The target was a DUF503 domain-containing protein from Chloroflexota.

Target sequence: MKVAVCRITLRLHDNRSLKGKRHVVRSLIDRLRHRFDASVAEVGDQDRLKSALIGVAVVNGGARHATDMMDRVVEYAETQLFEADIVDLERELIDLD

Starting minibinder sequence: MLSEEEARRMIEAVVSAYREGKISYDRMQRFVLFLASRKHGEDPRLTEEERRALKEIIREAGR

The two are predicted to dock like this:
């Protein structure tokens, strides 16, 4: 069984309020959760106006399937962002066998 | 912040609880995300109920 984890760093363009940030972040998280069988949450930078850290976890029986799913998550996230950019990605694969 | 070895052990306990039918697939993945995030000093916030459930899983694993 394999665990794929990704930490996505967002930079939010011209955002001036935590309300505006929460809208962008919640929208992305909800879209990812709806589309994929993955755990998605904000994991850091909650107190920053122009930065957000989004965590994603997929647990699957095979490394190829977990990696492929994470590739799709990242690609889809890129298509859903208009007011922010992905400026960093950190990925891990954990083998539990 | 969890060490790499601690996080791996706790993640193994969570996956085992899922395989034994004690928690759902969605809950397993949520706890895995939390533990992996804690390894990096991050906090994806669990509910109070989720925190208690996770602690019980870790405790039962005998670690």

All structures and binding effects described here were computed, and none was measured in an experiment.

## Trial 1: Asp43

The first trial put asparagine in place of the binder's Asp43, a loop residue whose backbone hydrogen-bonded to target Gln46 and to the backbone of target Val43. In a word, predicted binding was worse, and by a wide margin, so the starting design remained the template (the best design so far, on which each trial was built). The variant could not be placed reliably on the target. Asparagine can make the same backbone bonds, so the contacts did not explain the loss.

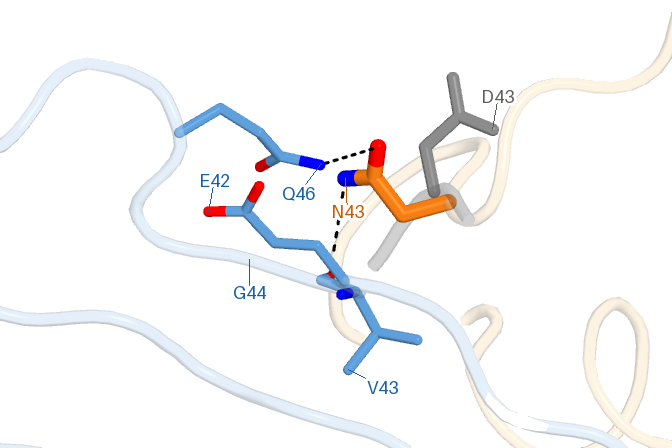
Asparagine (orange) in place of binder Asp43 (gray), with target Val43, Gly44 and Gln46 in blue. Dashes in these pictures mark polar contacts in a single prediction; the text counts only contacts that most of the models share.

## Trial 2: Arg19, Val32 and Asp43

The binder received valine in place of Arg19, leucine in place of Val32 and glutamate in place of the loop's Asp43. Arg19, in helix 1, had rested against target Met1, and Val32, in helix 2, against target Val3 and Val59. After these replacements, computed affinity fell far below the template's. No dependable bound structure emerged, and no single replacement could be blamed.

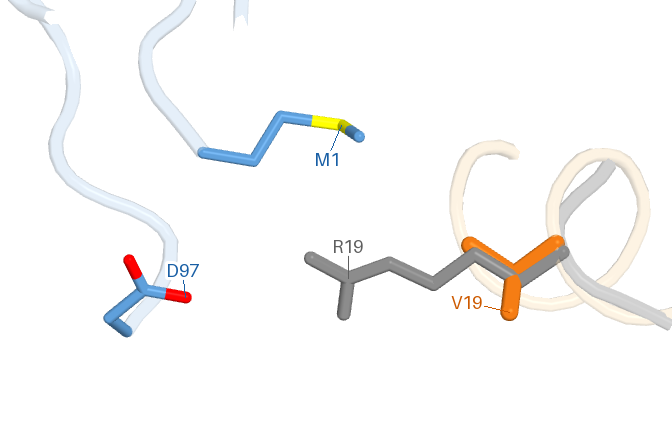
Valine in place of binder Arg19, laid onto the template's pose, with target Met1 and Asp97.

## Trial 3: Arg19

Histidine in place of Arg19 changed only the binder residue that lay against target Met1. Compared with the template, the variant was predicted to be a much poorer binder. Its position on the target was uncertain, which left the cause unexplained.

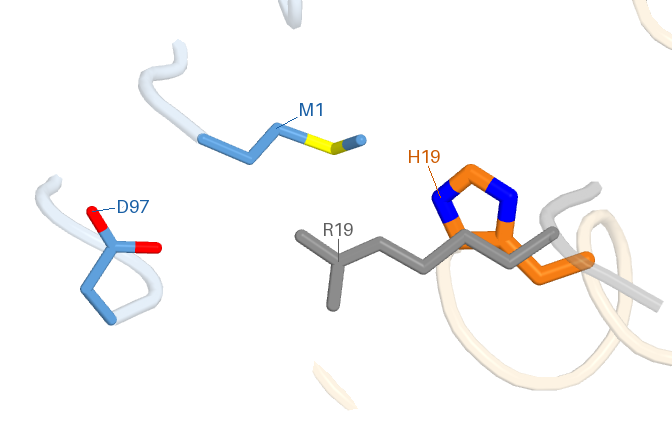
Histidine in place of binder Arg19, with target Met1 and Asp97.

## Trial 4: Glu12, Arg19 and Gln29

This trial put asparagine in place of binder Glu12, which had grazed target Leu96, and tryptophan in place of both Arg19, beside target Met1, and Gln29. From helix 2, Gln29 had hydrogen-bonded to the target backbone at Asp37 and Val59. The binder carrying all three greatly underperformed the template in modelled binding. No clear pose was found. A bulky indole may have disrupted the glutamine's bonds, although that replacement was not isolated.

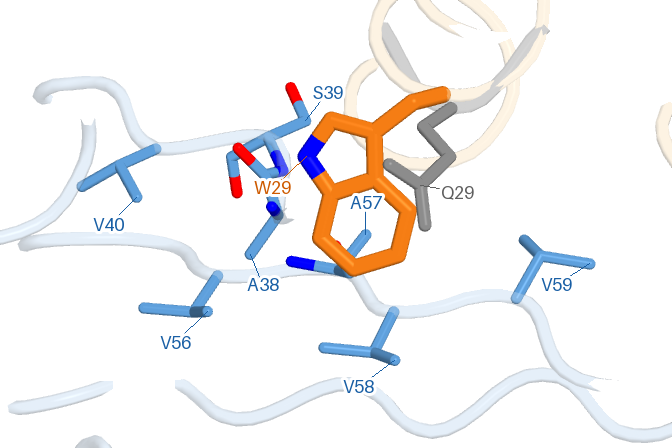
Tryptophan in place of binder Gln29, laid onto the template's pose, with target Ala38, Ser39, Val58 and Val59.

## Trial 5: Val32

Alanine in place of Val32 shortened a binder side chain that had touched target Val3 and Val59. The prediction, in short, was far worse. The variant had no trustworthy placement. Lost hydrophobic contact may have mattered with these particular neighbours, though this did not establish a need for valine.

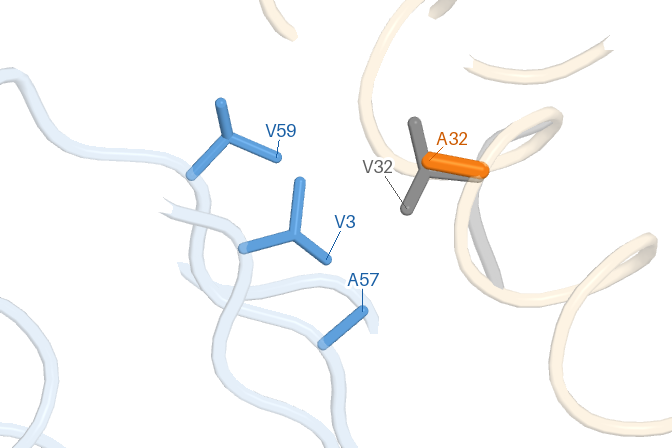
Alanine in place of binder Val32, laid onto the template's pose, with target Val3, Ala57 and Val59.

## Trial 6: His40

Asparagine went in place of His40, which had hydrogen-bonded from the end of binder helix 2 to target Arg7 and Glu92. The replacement brought a large loss in expected affinity relative to the template. No reliable complex was obtained. Histidine can both donate and accept hydrogen bonds across its ring, and the shorter asparagine may have been unable to reach both charged partners.

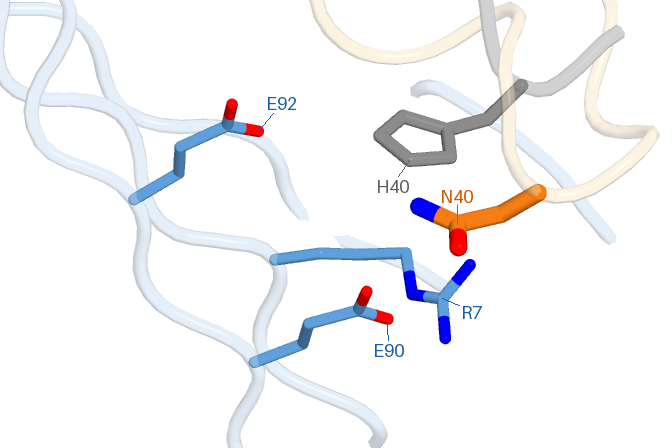
Asparagine in place of binder His40, with target Arg7, Glu90 and Glu92.

## Trial 7: Tyr25

The binder took histidine in place of Tyr25, a helix 2 residue that had leaned on target Asp37 and hydrogen-bonded to the backbone of target Val59. Against the template, this was predicted to make a better binder, and it was carried forward. His25 kept the backbone bond but no longer lay against Asp37, while binder Val32 lost contact with target Val3. The smaller ring perhaps supplied the same bond with less crowding beside the acidic target loop.

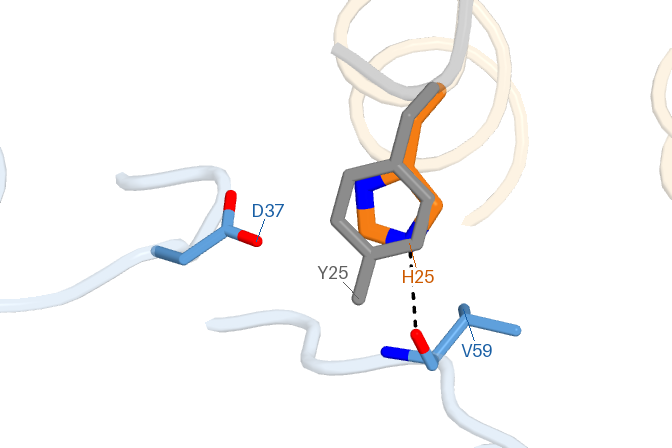
Histidine in place of binder Tyr25, with target Asp37 and Val59.

## Trial 8: Arg8, Arg30 and Glu42

The binder replacements were glycine in place of Arg8, leucine in place of Arg30 and threonine in place of Glu42. Arg8 had bonded to the backbone of target Asp95, and Arg30 had sat near the like-charged target Arg33. The loop's Glu42 had formed a salt bridge with target Arg7 and touched target Val43 and Leu53. This variant fell far short of the template in predicted binding. Its pose was unresolved, but losing two polar anchors and putting glycine in a helix plausibly outweighed any relief of repulsion.

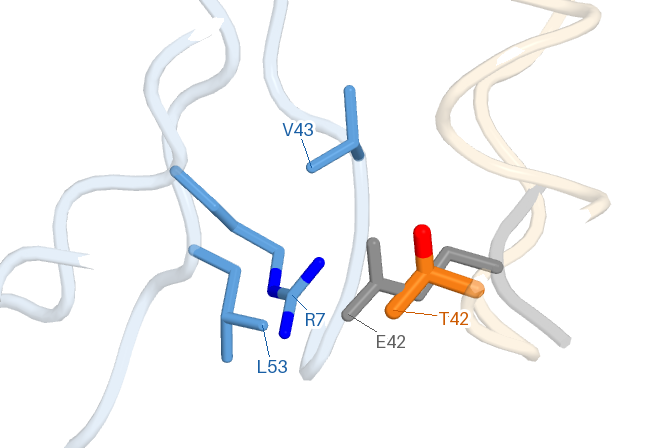
Threonine in place of binder Glu42, with target Arg7, Val43 and Leu53.

## Trial 9: Arg19, Glu42 and Asp43

The binder received isoleucine in place of Arg19, aspartate in place of Glu42 and asparagine in place of Asp43. In this template, Arg19 touched target Met1 and paired with target Asp97, Glu42 paired with target Arg7, and Asp43 bonded to target Val43 through the backbone. Put briefly, computed binding was much worse. No convincing pose resulted. Disturbing two salt bridges at once was a possible cause.

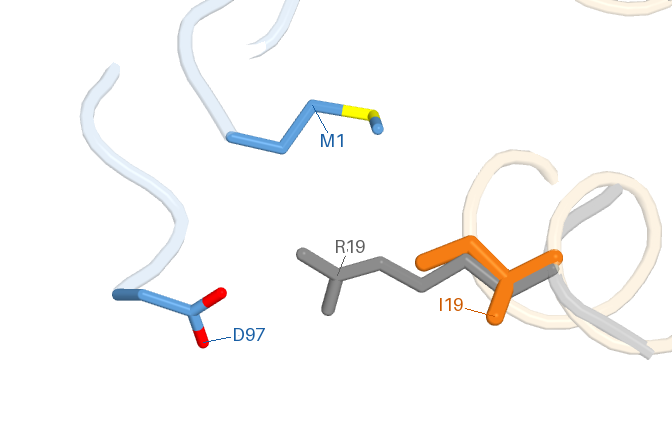
Isoleucine in place of binder Arg19, laid onto the template's pose, with target Met1 and Asp97.

## Trial 10: Ala36

Valine in place of Ala36 enlarged a residue of binder helix 2 that sat on Val5, in a target strand. After this replacement, the binder showed a predicted gain in affinity and became the template. Val36 stayed on Val5, binder Val32 regained target Val3, and binder His40 recovered its bond to target Glu92, although binder Glu42 packed less against target Arg7. The added methyl groups probably filled space over the hydrophobic strand.

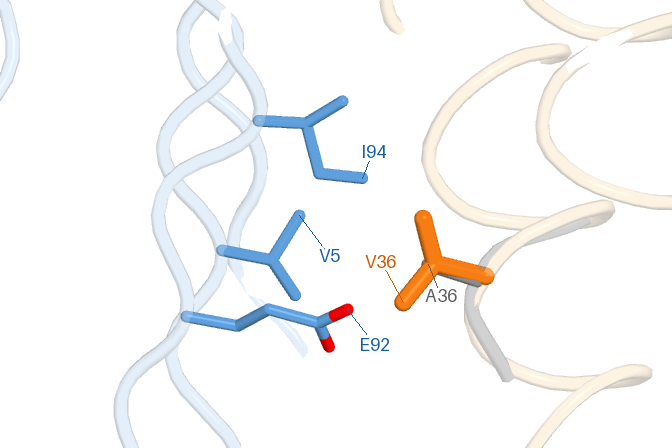
Valine in place of binder Ala36, with target Val5, Glu92 and Ile94.

## Trial 11: Val15, Asp43 and Arg45

This trial put isoleucine in place of binder Val15, asparagine in place of Asp43 and glutamine in place of Arg45. Val15, in helix 1, had contacted target Met1 and Leu96, Asp43 had bonded to target Val43 and Gln46, and Arg45 had no lasting partner. The result was predicted to be a better binder than the template, and all three replacements were kept.

Ile15 and Asn43 preserved the earlier contacts, and Gln45 stayed free. Binder Arg8 gained packing with target Leu96 and binder Glu42 with target Arg7, while binder Arg19 drew back from target Met1. Isoleucine's extra bulk may have helped, but was not tested alone. Asn43, unfavorable by itself in trial 1, was evidently tolerated in this setting.

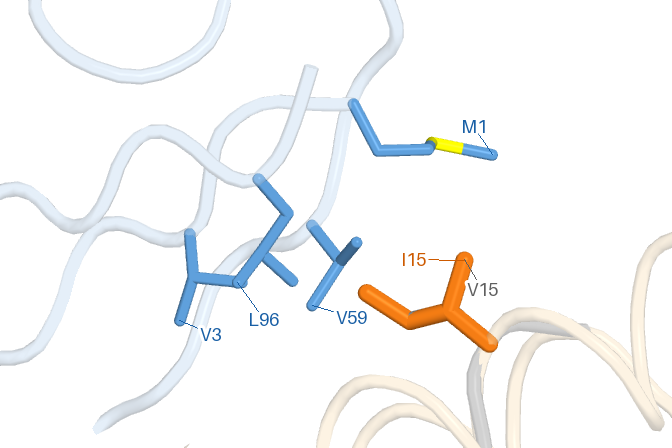
Isoleucine in place of binder Val15, with target Met1, Val3, Val59 and Leu96.

## Trial 12: Lys39

Alanine went in place of Lys39, which had formed a salt bridge from binder helix 2 to target Glu92. The binder carrying it underperformed the template in modelled binding. Ala39 made no persistent contact. Binder Glu4 no longer sat near the like-charged Glu92, but the missing salt bridge probably counted for more.

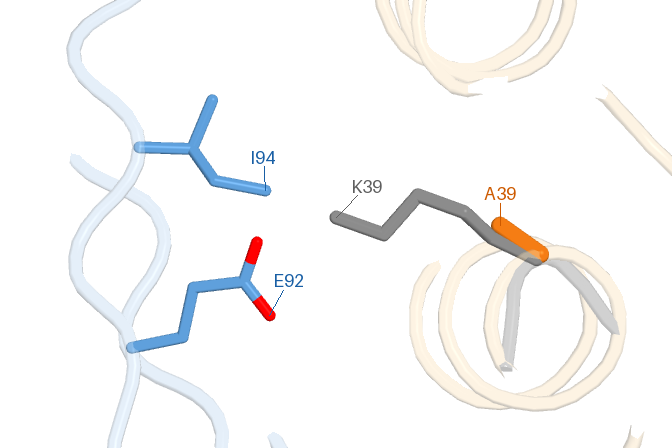
Alanine in place of binder Lys39, with target Glu92 and Ile94.

## Trial 13: Gln29

The binder took isoleucine in place of Gln29, which had bonded to target Asp37 and the Val59 backbone while touching target Val58 and Val59. Summed up, the prediction was far worse. Ile29 lay against target Ser39 and Val59 without hydrogen bonds. Binder His25 also lost its bond to Val59, and binder Arg8 its packing with target Leu96. The target's exposed backbone here seemed to need a polar partner, which a hydrocarbon side chain could not provide.

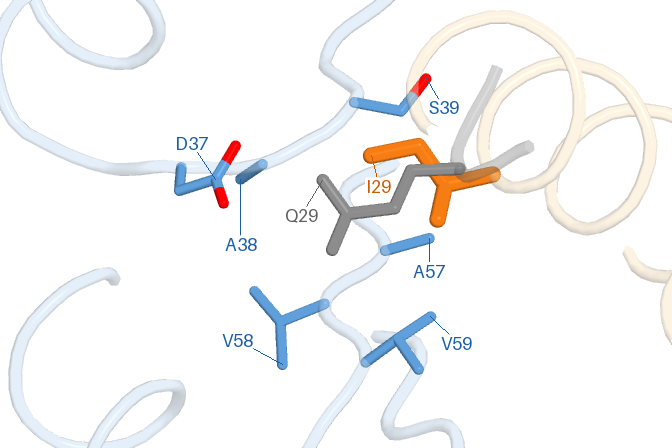
Isoleucine in place of binder Gln29, with target Asp37, Ser39, Val58 and Val59.

## Trial 14: Val32, Val36 and Glu42

The binder replacements were leucine in place of Val32, tyrosine in place of Val36 and aspartate in place of Glu42. The valines had covered target Val3, Val59 and Val5, and the glutamate had reached target Arg7, Val43 and Leu53. Afterwards, expected affinity was lower than the template's.

Tyr36 spread over target Val3, Val5 and Ile94, but Leu32 only brushed the target. Asp42 kept the salt bridge without reaching Leu53, and binder Arg8 lost its hold on target Asp95 and Leu96. The larger side chains may have kept the helices from seating closely.

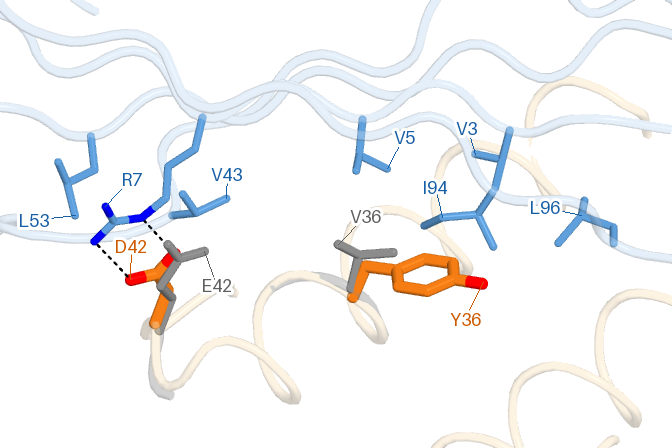
Aspartate in place of binder Glu42 and tyrosine in place of Val36, with target Val3, Val5, Arg7, Val43 and Ile94.

## Trial 15: Leu33, Ser37 and Lys39

Binder helix 2 received phenylalanine in place of Leu33, methionine in place of Ser37 and tyrosine in place of Lys39. Leu33 had nestled against target Ser39, Val40 and Gly55 through Ala57, Ser37 had touched target Val43, and Lys39 had paired with target Glu92. Against the template, these were predicted to leave a far poorer binder.

Phe33 reached target Ala41 and Val43, and Met37 added target Arg7 and Gly55. However, Tyr39 found no stable partner, and binder Gln29 lost a bond to target Asp37. Extra packing apparently did not repay the lost polar contacts, in keeping with trials 12 and 13.

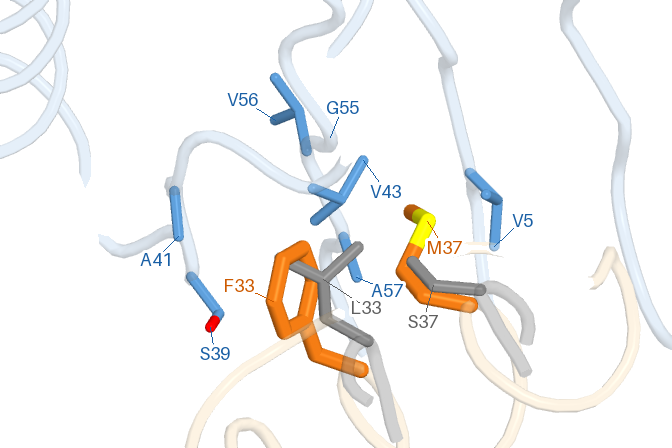
Phenylalanine in place of binder Leu33 and methionine in place of Ser37, with target Ser39, Ala41, Val43 and Gly55.

## Trial 16: Arg19, His25 and Asn43

This trial put leucine in place of both Arg19 and Asn43, and tyrosine in place of His25. These binder residues had, respectively, skimmed target Met1 and Asp97, bonded to target Val43 and Gln46, and bonded to target Val59. The variant trailed the template by a wide margin in computed binding. It had no reliable pose. Undoing trial 7 probably contributed, while the leucines' share remained unknown.

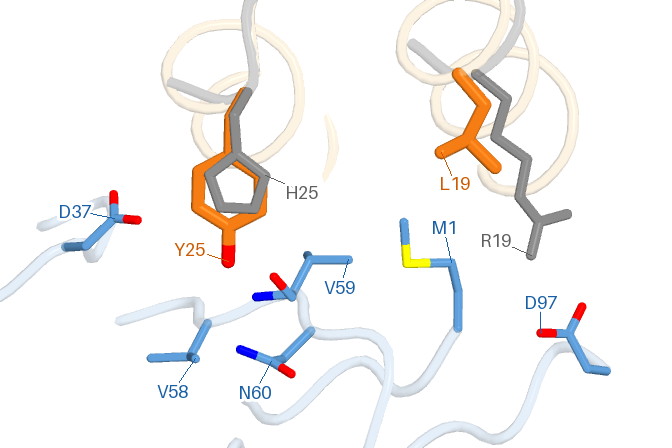
Leucine in place of binder Arg19 and tyrosine in place of His25, laid onto the template's pose, with target Met1, Asp37, Val59 and Asp97.

## Trial 17: Arg19, Met28 and Val32

The binder received glutamate in place of the lightly engaged Arg19 and alanine in place of both Met28 and Val32. Both helix 2 residues had touched target Val59, and Val32 also target Val3. In a word, predicted binding was better, and the variant became the template.

The new residues made only glancing contacts, but binder Ile15 gained target Val3 and Val59, and binder Leu33 gained target Val43. Binder Gln29 lost its bonds to target Asp37, and binder Arg8 its packing with target Leu96. Smaller side chains may have let helix 1 settle closer. Since Ala32 alone had fared badly in trial 5, its effect seemed to depend on the surrounding sequence.

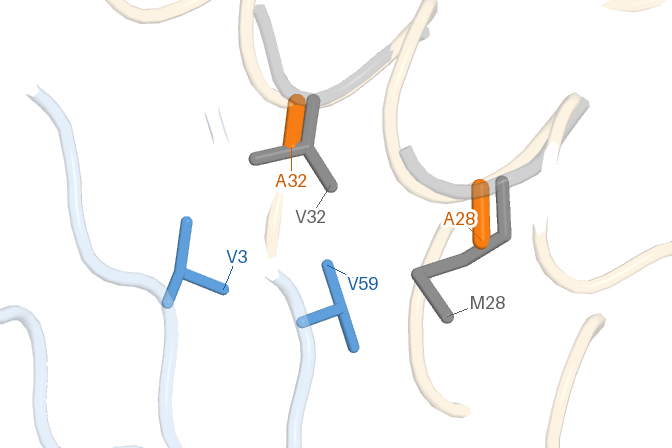
Alanine in place of binder Val32 and Met28, with target Val3 and Val59.

## What the predictions favored

The best design came from trial 17 and was predicted to bind far better than the start, with a confidently modelled interface. It carried Ile15, Glu19, His25, Ala28, Ala32, Val36, Asn43 and Gln45.

Final sequence: MLSEEEARRMIEAVISAYEEGKISHDRAQRFALFLVSRKHGENPQLTEEERRALKEIIREAGR

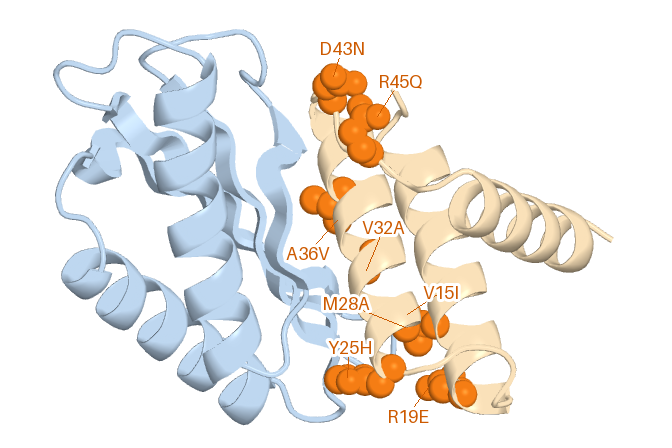
The final complex, with the target pale blue, the binder pale orange and side chains that differ from the start as orange spheres.

The predictions favored medium-sized aliphatic side chains on the target's hydrophobic surface. Binder Ile15 covered target Met1, Val3, Val59 and Leu96, binder Leu33 lay over target Gly55 through Ala57, and binder Val36 sat on target Val5.

Around these, they favored polar partners. Binder His25 and Gln29 bonded to the backbone of target Val59, while binder Lys39, His40 and Glu42 complemented target Glu92 and Arg7. Binder position 43 bonded through its backbone, and its side-chain preference, like that of position 32, appeared to depend on context.

The clearest things to avoid were a hydrophobic residue at binder position 29, loss of the positive charge at 39 and a shorter side chain at 40. Combinations that added large aromatic rings to helix 2 also lowered predicted binding, even when they made new contacts.